Client: The target is a winged helix-turn-helix domain-containing protein from Parabacteroides.

Target sequence: MIQTEEKLEILKQLEKQSNDPDIHIFSPHLLFEKSTKTLKYNGETIKLTRQQQQLLVAFCNAPENTCSINDLCNLVWKGCTVEENTIQQAISRLNITLKPLGLYIQYEFKDSYKLMFIEN

Starting minibinder: SSVLEEEEADDDDDDEELQYAATKIILLLRRLRRAGGDAEEVERIIRALSRSLDYYVMIKARKEARRRARA

Predicted starting complex, target first:
Amino acid sequence: MIQTEEKLEILKQLEKQSNDPDIHIFSPHLLFEKSTKTLKYNGETIKLTRQQQQLLVAFCNAPENTCSINDLCNLVWKGCTVEENTIQQAISRLNITLKPLGLYIQYEFKDSYKLMFIEN
Amino acid sequence: SSVLEEEEADDDDDDEELQYAATKIILLLRRLRRAGGDAEEVERIIRALSRSLDYYVMIKARKEARRRARA
């Protein structure tokens, strides 16, 4: 009845939002807005350093959320060659912030890393 | 806390609940697009959508009622 039309309008509005490539939704509680580099958990902004923001943008833009070491050098260290342990340490520090939220970045074979999400 | 702080806390709680329900609906819509011809999965998704939409409408109505009471 009247509620049906309101529900349809809500669905249309949310469908537009769901097609927005800028918003990466991990769960009802956790999303990342790529243009502002903002990670939100239950509406609260999680404090990130600039490097941590760049890392999340790189992983959220990557196919299957997987980045090679070369990808990370190009995207986060702006093409400068950095040692692998530098990348490992940056990821380890970011994981301290991410793991309580259910996110973490894991080393994969073929010298790459993958952003993982475990619901609950 | 003061009355103003309580009113802001109510608005924040409603906004958090709306964001939660909206995000859940978005994830269900994405699952529905991927479901293909799996009738059992489609039926499960539609039931979950219906529940989440009912919840969203209820919170939105509660937020509007609180807003009008303050005006």
């Amino acid at each position: 009845m009247i509620q049906t039309e309101e529900k349809l309008e809500i669905l249309k509005q949310l469908e537009k939002q769901s097609n927005d490539p800028d918003i990466h939704i991990f769960s009802p509680h956790l999303l990342f807005e790529k243009s502002t580099k903002t990670l939100k958990y239950n509406g609260e902004t999680i404090k990130l350093t600039r490097q941590q923001q760049q890392l999340l943008v790189a992983f959220c833009n990557a196919p299957e959320n997987t980045c090679s070491i070369n990808d990370l050098c190009n995207l986060v260290w702006k093409g400068c060659t950095v040692e692998e342990n530098t990348i490992q340490q940056a990821i380890s520090r970011l994981n301290i912030t991410l793991k309580p939220l259910g996110l973490y970045i894991q080393y994969e074979f073929k010298d790459s890393y993958k952003l993982m999400f475990i619901e609950n | 806390s003061s009355v103003l702080e309580e009113e802001e806390a109510d608005d924040d709680d409603d906004d958090e609940e709306l964001q939660y329900a909206a995000t859940k609906i978005i994830l269900l819509l994405r699952r529905l697009r991927r479901a293909g011809g799996d009738a059992e999965e489609v039926e499960r998704i539609i039931r979950a959508l219906s529940r989440s939409l009912d919840y969203y409408v209820m919170i939105k109505a509660r937020k509007e009622a609180r807003r009008r009471a303050r005006a």

Consultant: All structures here are computer models, and every effect on binding is predicted by scoring them, not measured.

Client: What happens with I25T and R30Y, in the binder's first helix?

Consultant: The design is about level with the start by the score, so the start remains the template. Thr25 touches the target's Leu14, as isoleucine does. Tyr30 trades arginine's hydrogen bond to the target's Ser18 backbone for packing on its Ile25 and Pro28. The pose shifts, and the binder's Tyr20 loses its contacts.

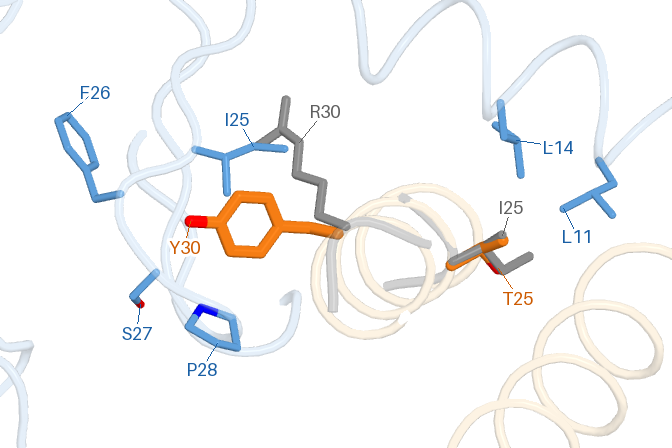
I25T and R30Y near target Leu14, Ile25 and Pro28, with the old binder overlaid on the new pose: old side chains gray, new ones orange, target residues blue. In every panel, a dashed line is a polar contact in that particular model; some don't hold up in repeat predictions, and the text doesn't count them.

Client: And D12R with E16S, earlier in that helix?

Consultant: This design is superior by the score and becomes the template. Asp12 has no steady contact, whereas Arg12 forms a salt bridge with the target's Glu44. Ser16 removes a negative charge near that same glutamate and hydrogen-bonds to the target's Asn42 backbone. Both edits plausibly suit this acidic loop.

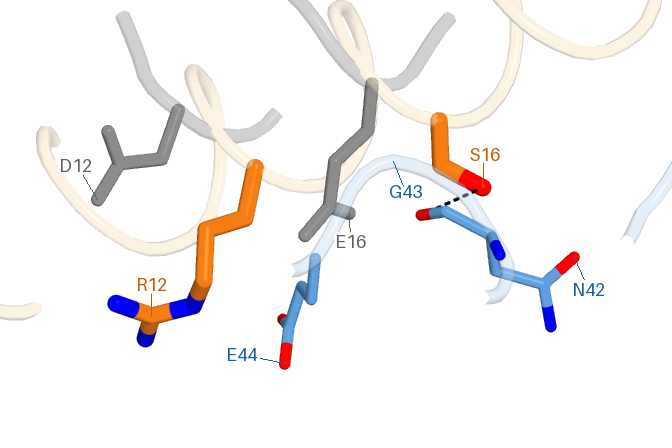
D12R and E16S beside target Asn42, Gly43 and Glu44.

Client: What about I25W with R30Y?

Consultant: It is far inferior by the score. The model cannot place the binder reliably, so there are no new contacts to read. Tryptophan may be too bulky against the target's Leu14, since Tyr30 is tolerated alongside Thr25, though on a different template.

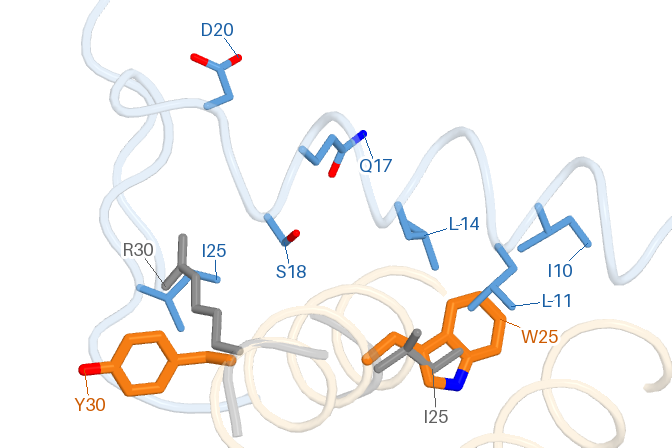
I25W and R30Y overlaid on the earlier pose, near target Leu14, Ser18 and Ile25.

Client: How do E5A and L29F fare, both in the first helix?

Consultant: The score rates them superior, and both are kept. Position 5 has no steady contact either way. Phe29 lies against the target's Leu11, Leu14 and Glu15, just as leucine does. Its broader ring may cover this largely hydrophobic patch better, though the pairing leaves the credit uncertain.

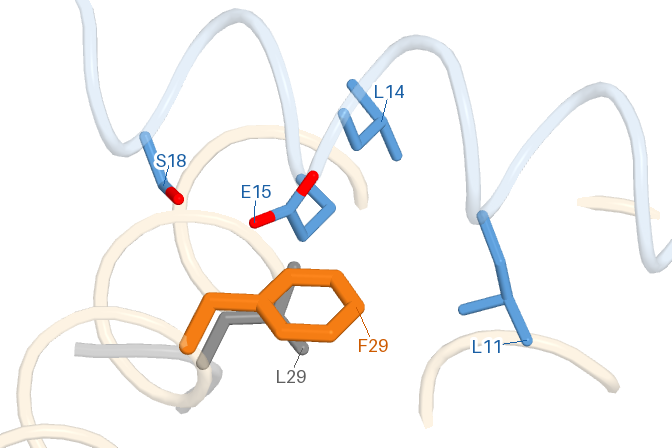
L29F among target Leu11, Leu14 and Glu15.

Client: What does Q19M with R30Y do?

Consultant: The result is inferior by the score. The binder's Gln19 hydrogen-bonds to the target backbone at His29 and Gly43, while methionine only grazes Asn42. Tyr30 rests on the target's Ser18 and Ile25 but lacks arginine's bonds to the backbone of Ser18 and Ile23. Losing polar anchors at both sites is the likely cost.

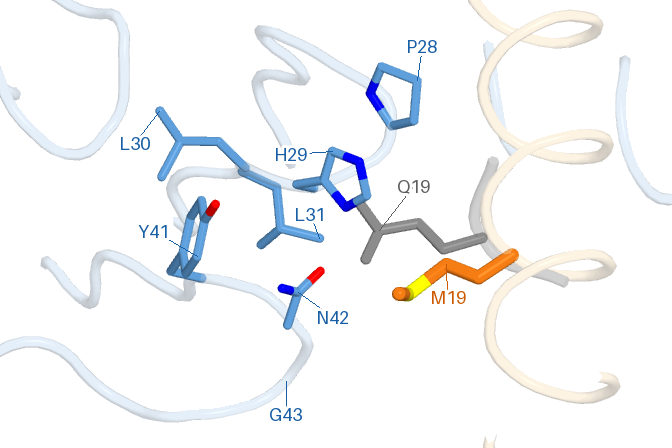
Q19M near target His29, Asn42 and Gly43.

Client: What about D54W and V57Y, in the second helix?

Consultant: By the score it is a draw, and the template stands. Trp54 gives up aspartate's salt bridge to the target's Lys7 and finds no steady partner. Val57 touches only Lys7, whereas tyrosine also reaches the target's Ile2 and Ile10 and bonds to the Lys7 backbone. Gains and losses may cancel.

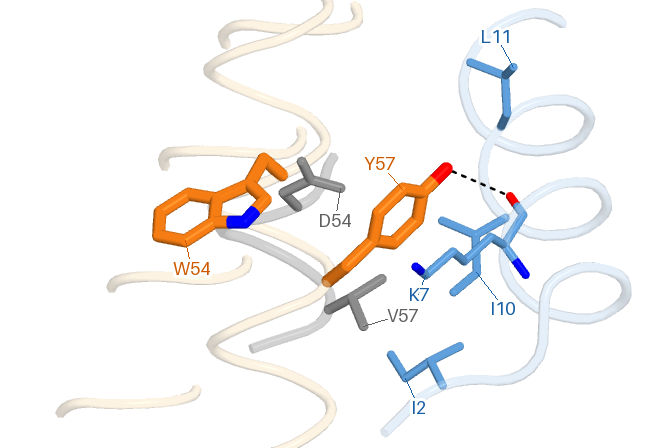
D54W and V57Y near target Ile2, Lys7 and Ile10.

Client: And D15L with R33K, in the first helix?

Consultant: The score is again essentially unchanged, so neither is adopted. Leu15 packs against the target's Gly43, which aspartate only brushes. Lys33 keeps arginine's hydrogen bonds to the target's Ser18 and Asn19 but loses the Glu15 salt bridge and the Ser18 backbone bond.

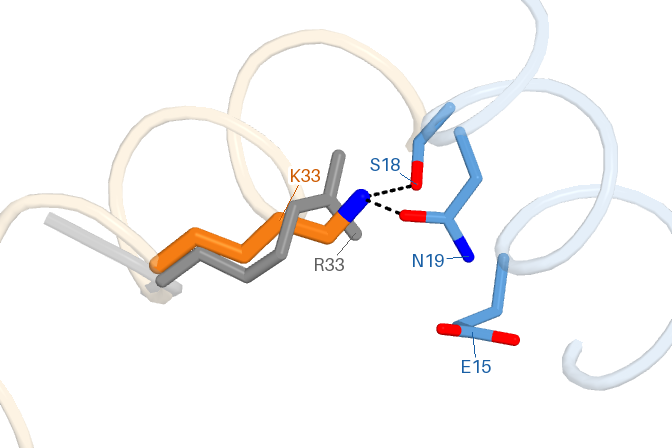
R33K beside target Glu15, Ser18 and Asn19.

Client: How about Q19S and T23I, a helical turn apart?

Consultant: That design is superior by the score and takes over as the template. Ser19 makes fewer contacts than glutamine but keeps the hydrogen bond to the target's Gly43 backbone. Ile23 retains threonine's packing on the target's Ile25 and Pro28 and adds Leu31. A fully nonpolar side chain probably suits that hydrophobic surface, although neither edit appears alone.

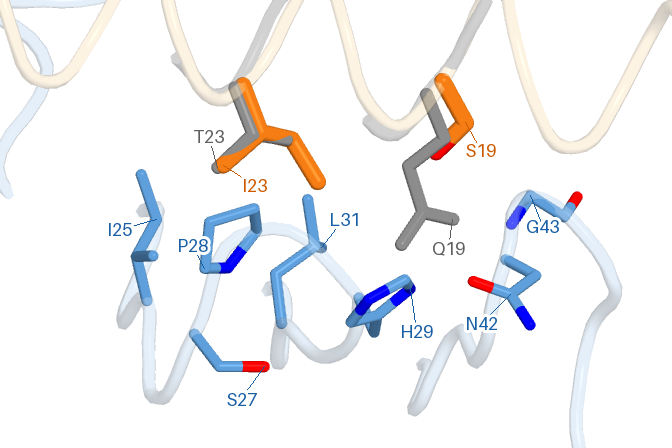
Q19S and T23I near target Ile25, Pro28, Leu31 and Gly43.

Client: What comes of R30Q and L53I, one in each helix?

Consultant: They are inferior by the score. The shorter Gln30 still bonds to the target's Ser18 backbone, but not to its Ile23. Ile53 meets the target's Lys7, Ile10 and Leu11, as leucine does, while the binder's Val57 loses Lys7. Either the missing bond or isoleucine's different branching could be responsible.

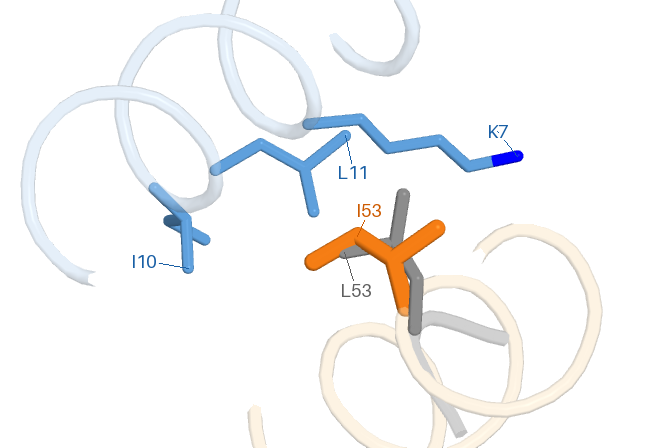
L53I against target Lys7, Ile10 and Leu11.

Client: And S16N with L53V?

Consultant: This pair is also inferior by the score. Asn16 touches the target's Asn42 as serine does, and Val53 keeps leucine's partners, so the contacts do not explain the drop. The shorter valine may fill the space less snugly.

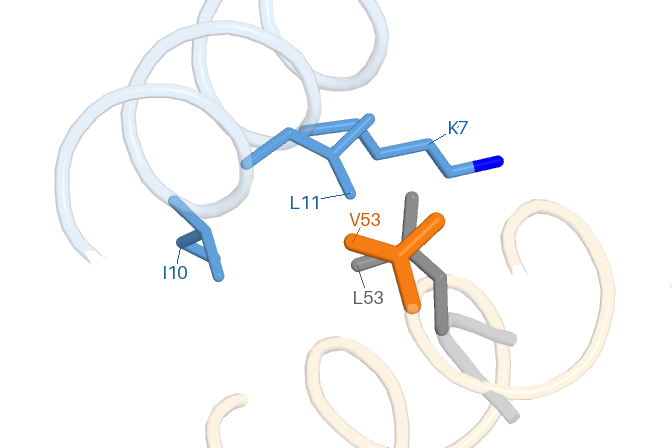
L53V against target Lys7, Ile10 and Leu11.

Client: What about the neighboring edits F29W and R30S?

Consultant: The score puts this design far below the template, and no dependable pose emerges. Tryptophan may crowd the target's Leu11 and Leu14, where phenylalanine fits, and serine is probably too short to replace arginine's backbone bonds. The two effects cannot be separated.

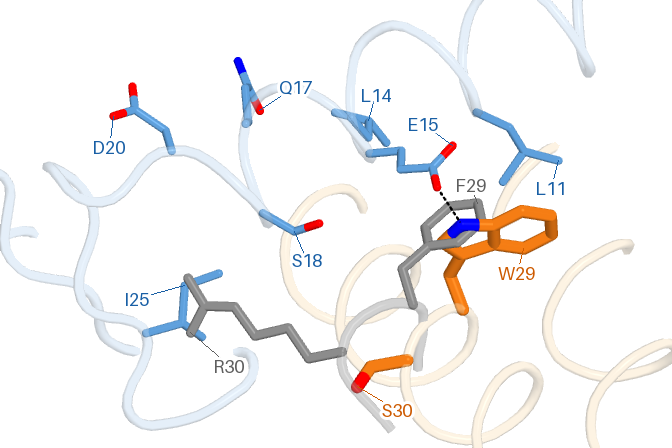
F29W and R30S near target Leu11, Leu14, Glu15 and Ser18.

Client: How do S1N and D15N come out?

Consultant: Superior by the score, so both enter the template. Position 1, at the binder's tip, has no steady contact, and Asn15 skims the target's Asn42 just as aspartate does. The contacts offer no explanation, though shedding a negative charge near the target's acidic loop might help.

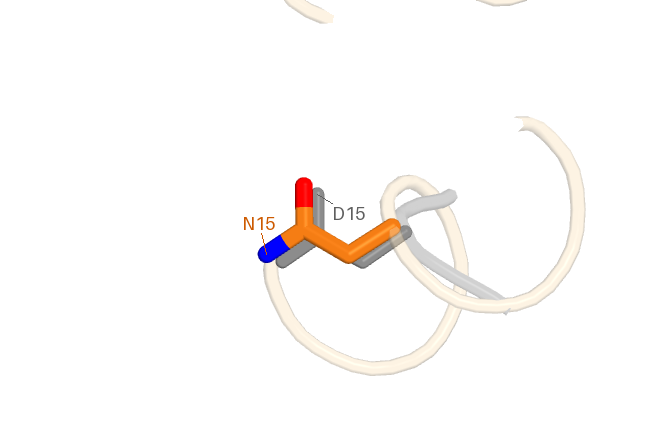
D15N, with no target residue close enough to be drawn.

Client: What about L53W and Y56I, in the second helix?

Consultant: By the score, the design is far inferior. Trp53 keeps leucine's partners, but Ile56 loses tyrosine's contact with the target's Ile10, and the salt bridge from binder Asp54 to target Lys7 disappears. The large indole may disturb how this helix sits.

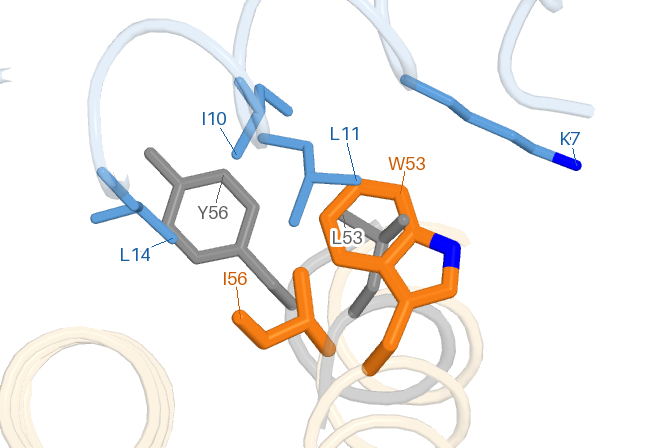
L53W and Y56I near target Lys7, Ile10 and Leu11.

Client: And D13E with S50L, one in each helix?

Consultant: The score hardly distinguishes this design from the template, which stays. Neither position contacts the target steadily before or after, consistent with the lack of effect.

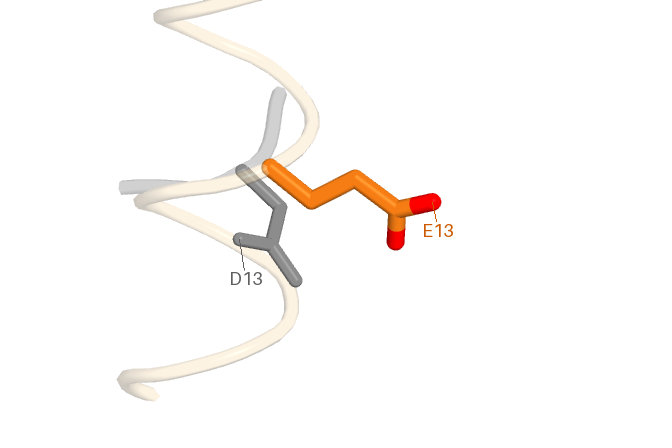
D13E, with no target residue near enough to be shown.

Client: What do A22G and K24R do in the first helix?

Consultant: They are on a par with the template by the score and are not carried forward. Glycine loses most of alanine's contact with the target's Leu14, while Arg24 leans on the target's Pro28 as lysine does. The alanine methyl appears dispensable in this pairing.

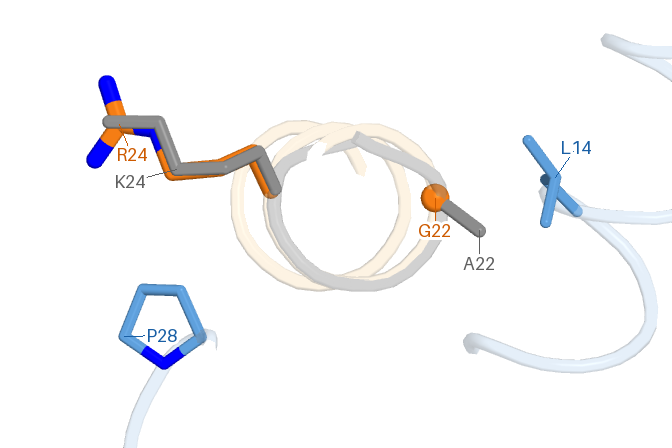
A22G and K24R near target Leu14 and Pro28.

Client: How about K24S with R30V?

Consultant: That combination is inferior by the score. Ser24 scarcely reaches the target's Pro28, where lysine packs. Val30 still touches the target's Ser18, but its side chain cannot form arginine's hydrogen bonds. Both edits shorten a side chain, and either could contribute.

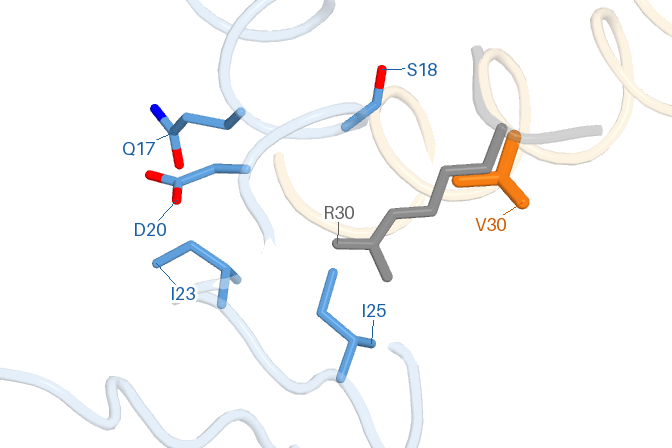
R30V near target Ser18, Ile23 and Ile25.

Client: And L27F with R30G?

Consultant: The score ranks it far inferior. Phe27 extends leucine's packing on the target's Ile25 to Ser27 and Pro28, but Gly30 keeps none of arginine's contacts. The binder's Arg12 salt bridge and Ser19 hydrogen bond also vanish. Glycine, which can also destabilize a helix, is a plausible cause, though the added ring may share the blame.

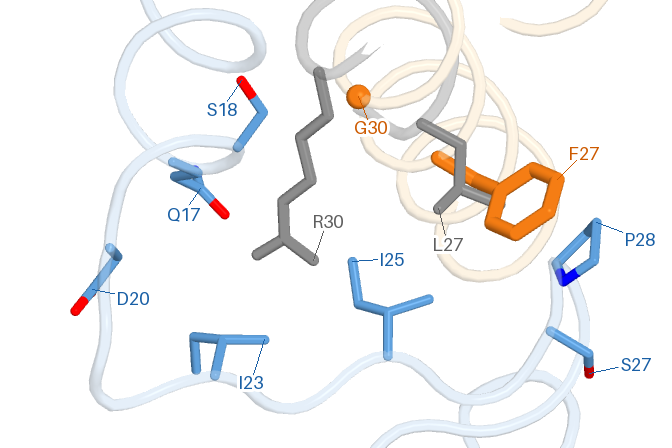
L27F and R30G near target Ser18, Ile23, Ile25 and Pro28.

Client: What happens with S19D and L53S?

Consultant: This design is far inferior by the score. Asp19 touches the target's Gly43 but loses serine's hydrogen bond, since a carboxylate cannot donate one, and it brings negative charge toward the target's Glu44. Ser53 loses leucine's contact with the target's Ile10 and puts a small polar group on a hydrophobic patch. Both plausibly hurt.

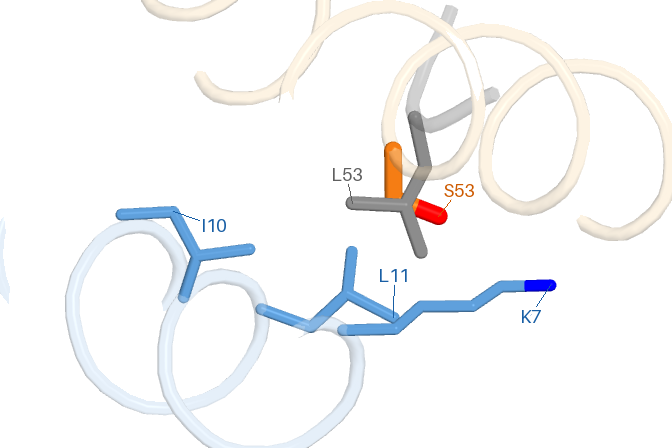
L53S near target Lys7, Ile10 and Leu11.

Client: Which design is best overall?

Consultant: The one carrying S1N, E5A, D12R, D15N, E16S, Q19S, T23I and L29F. It is far superior to the start by the score, and its interface is predicted with confidence.

Final sequence: NSVLAEEEADDRDDNSELSYAAIKIILLFRRLRRAGGDAEEVERIIRALSRSLDYYVMIKARKEARRRARA

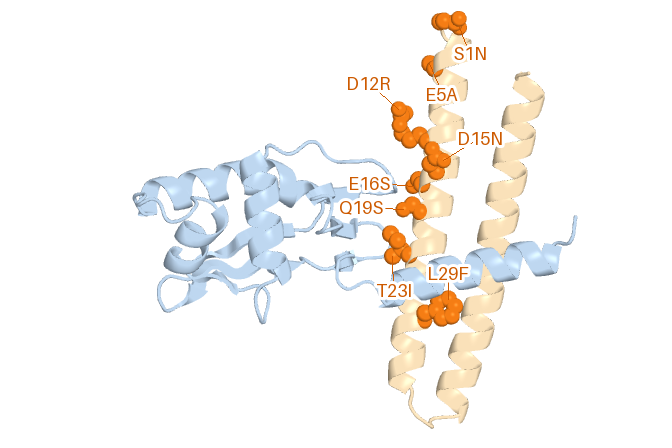
The final complex, with the target pale blue, the binder pale orange and side chains that differ from the start as orange spheres.

Client: So what does this target want from a binder?

Consultant: The predictions favor a hydrophobic core with polar anchors around it, though paired edits make each single preference an inference. In the binder's first helix, Ile25, Ile26 and Phe29 cover the target's Leu14, while Tyr20, Ile23 and Leu27 cover its surface from Ile25 to Leu31. In the second, Leu53 sits on the target's Lys7, Ile10 and Leu11, flanked by Tyr56 and Val57.

Around that core, the models favor long hydrogen-bond donors at binder positions 30 and 33, facing the target's Ser18. Arg30 is the safest choice, as replacements are inferior except for one draw with a shifted pose. The target's loop from Asn42 to Glu44 appears to prefer a positive residue at binder position 12, neutral ones at 15 and 16, and a hydrogen-bond donor such as serine at 19. The binder's Asp54 and Lys60 add salt bridges to the target's Lys7 and Glu6.

The predictions argue against acidic side chains facing that loop, tryptophan at binder positions 25, 29 or 53, and short residues at 30. Leucine is best kept at 53, where every design with a replacement scores lower.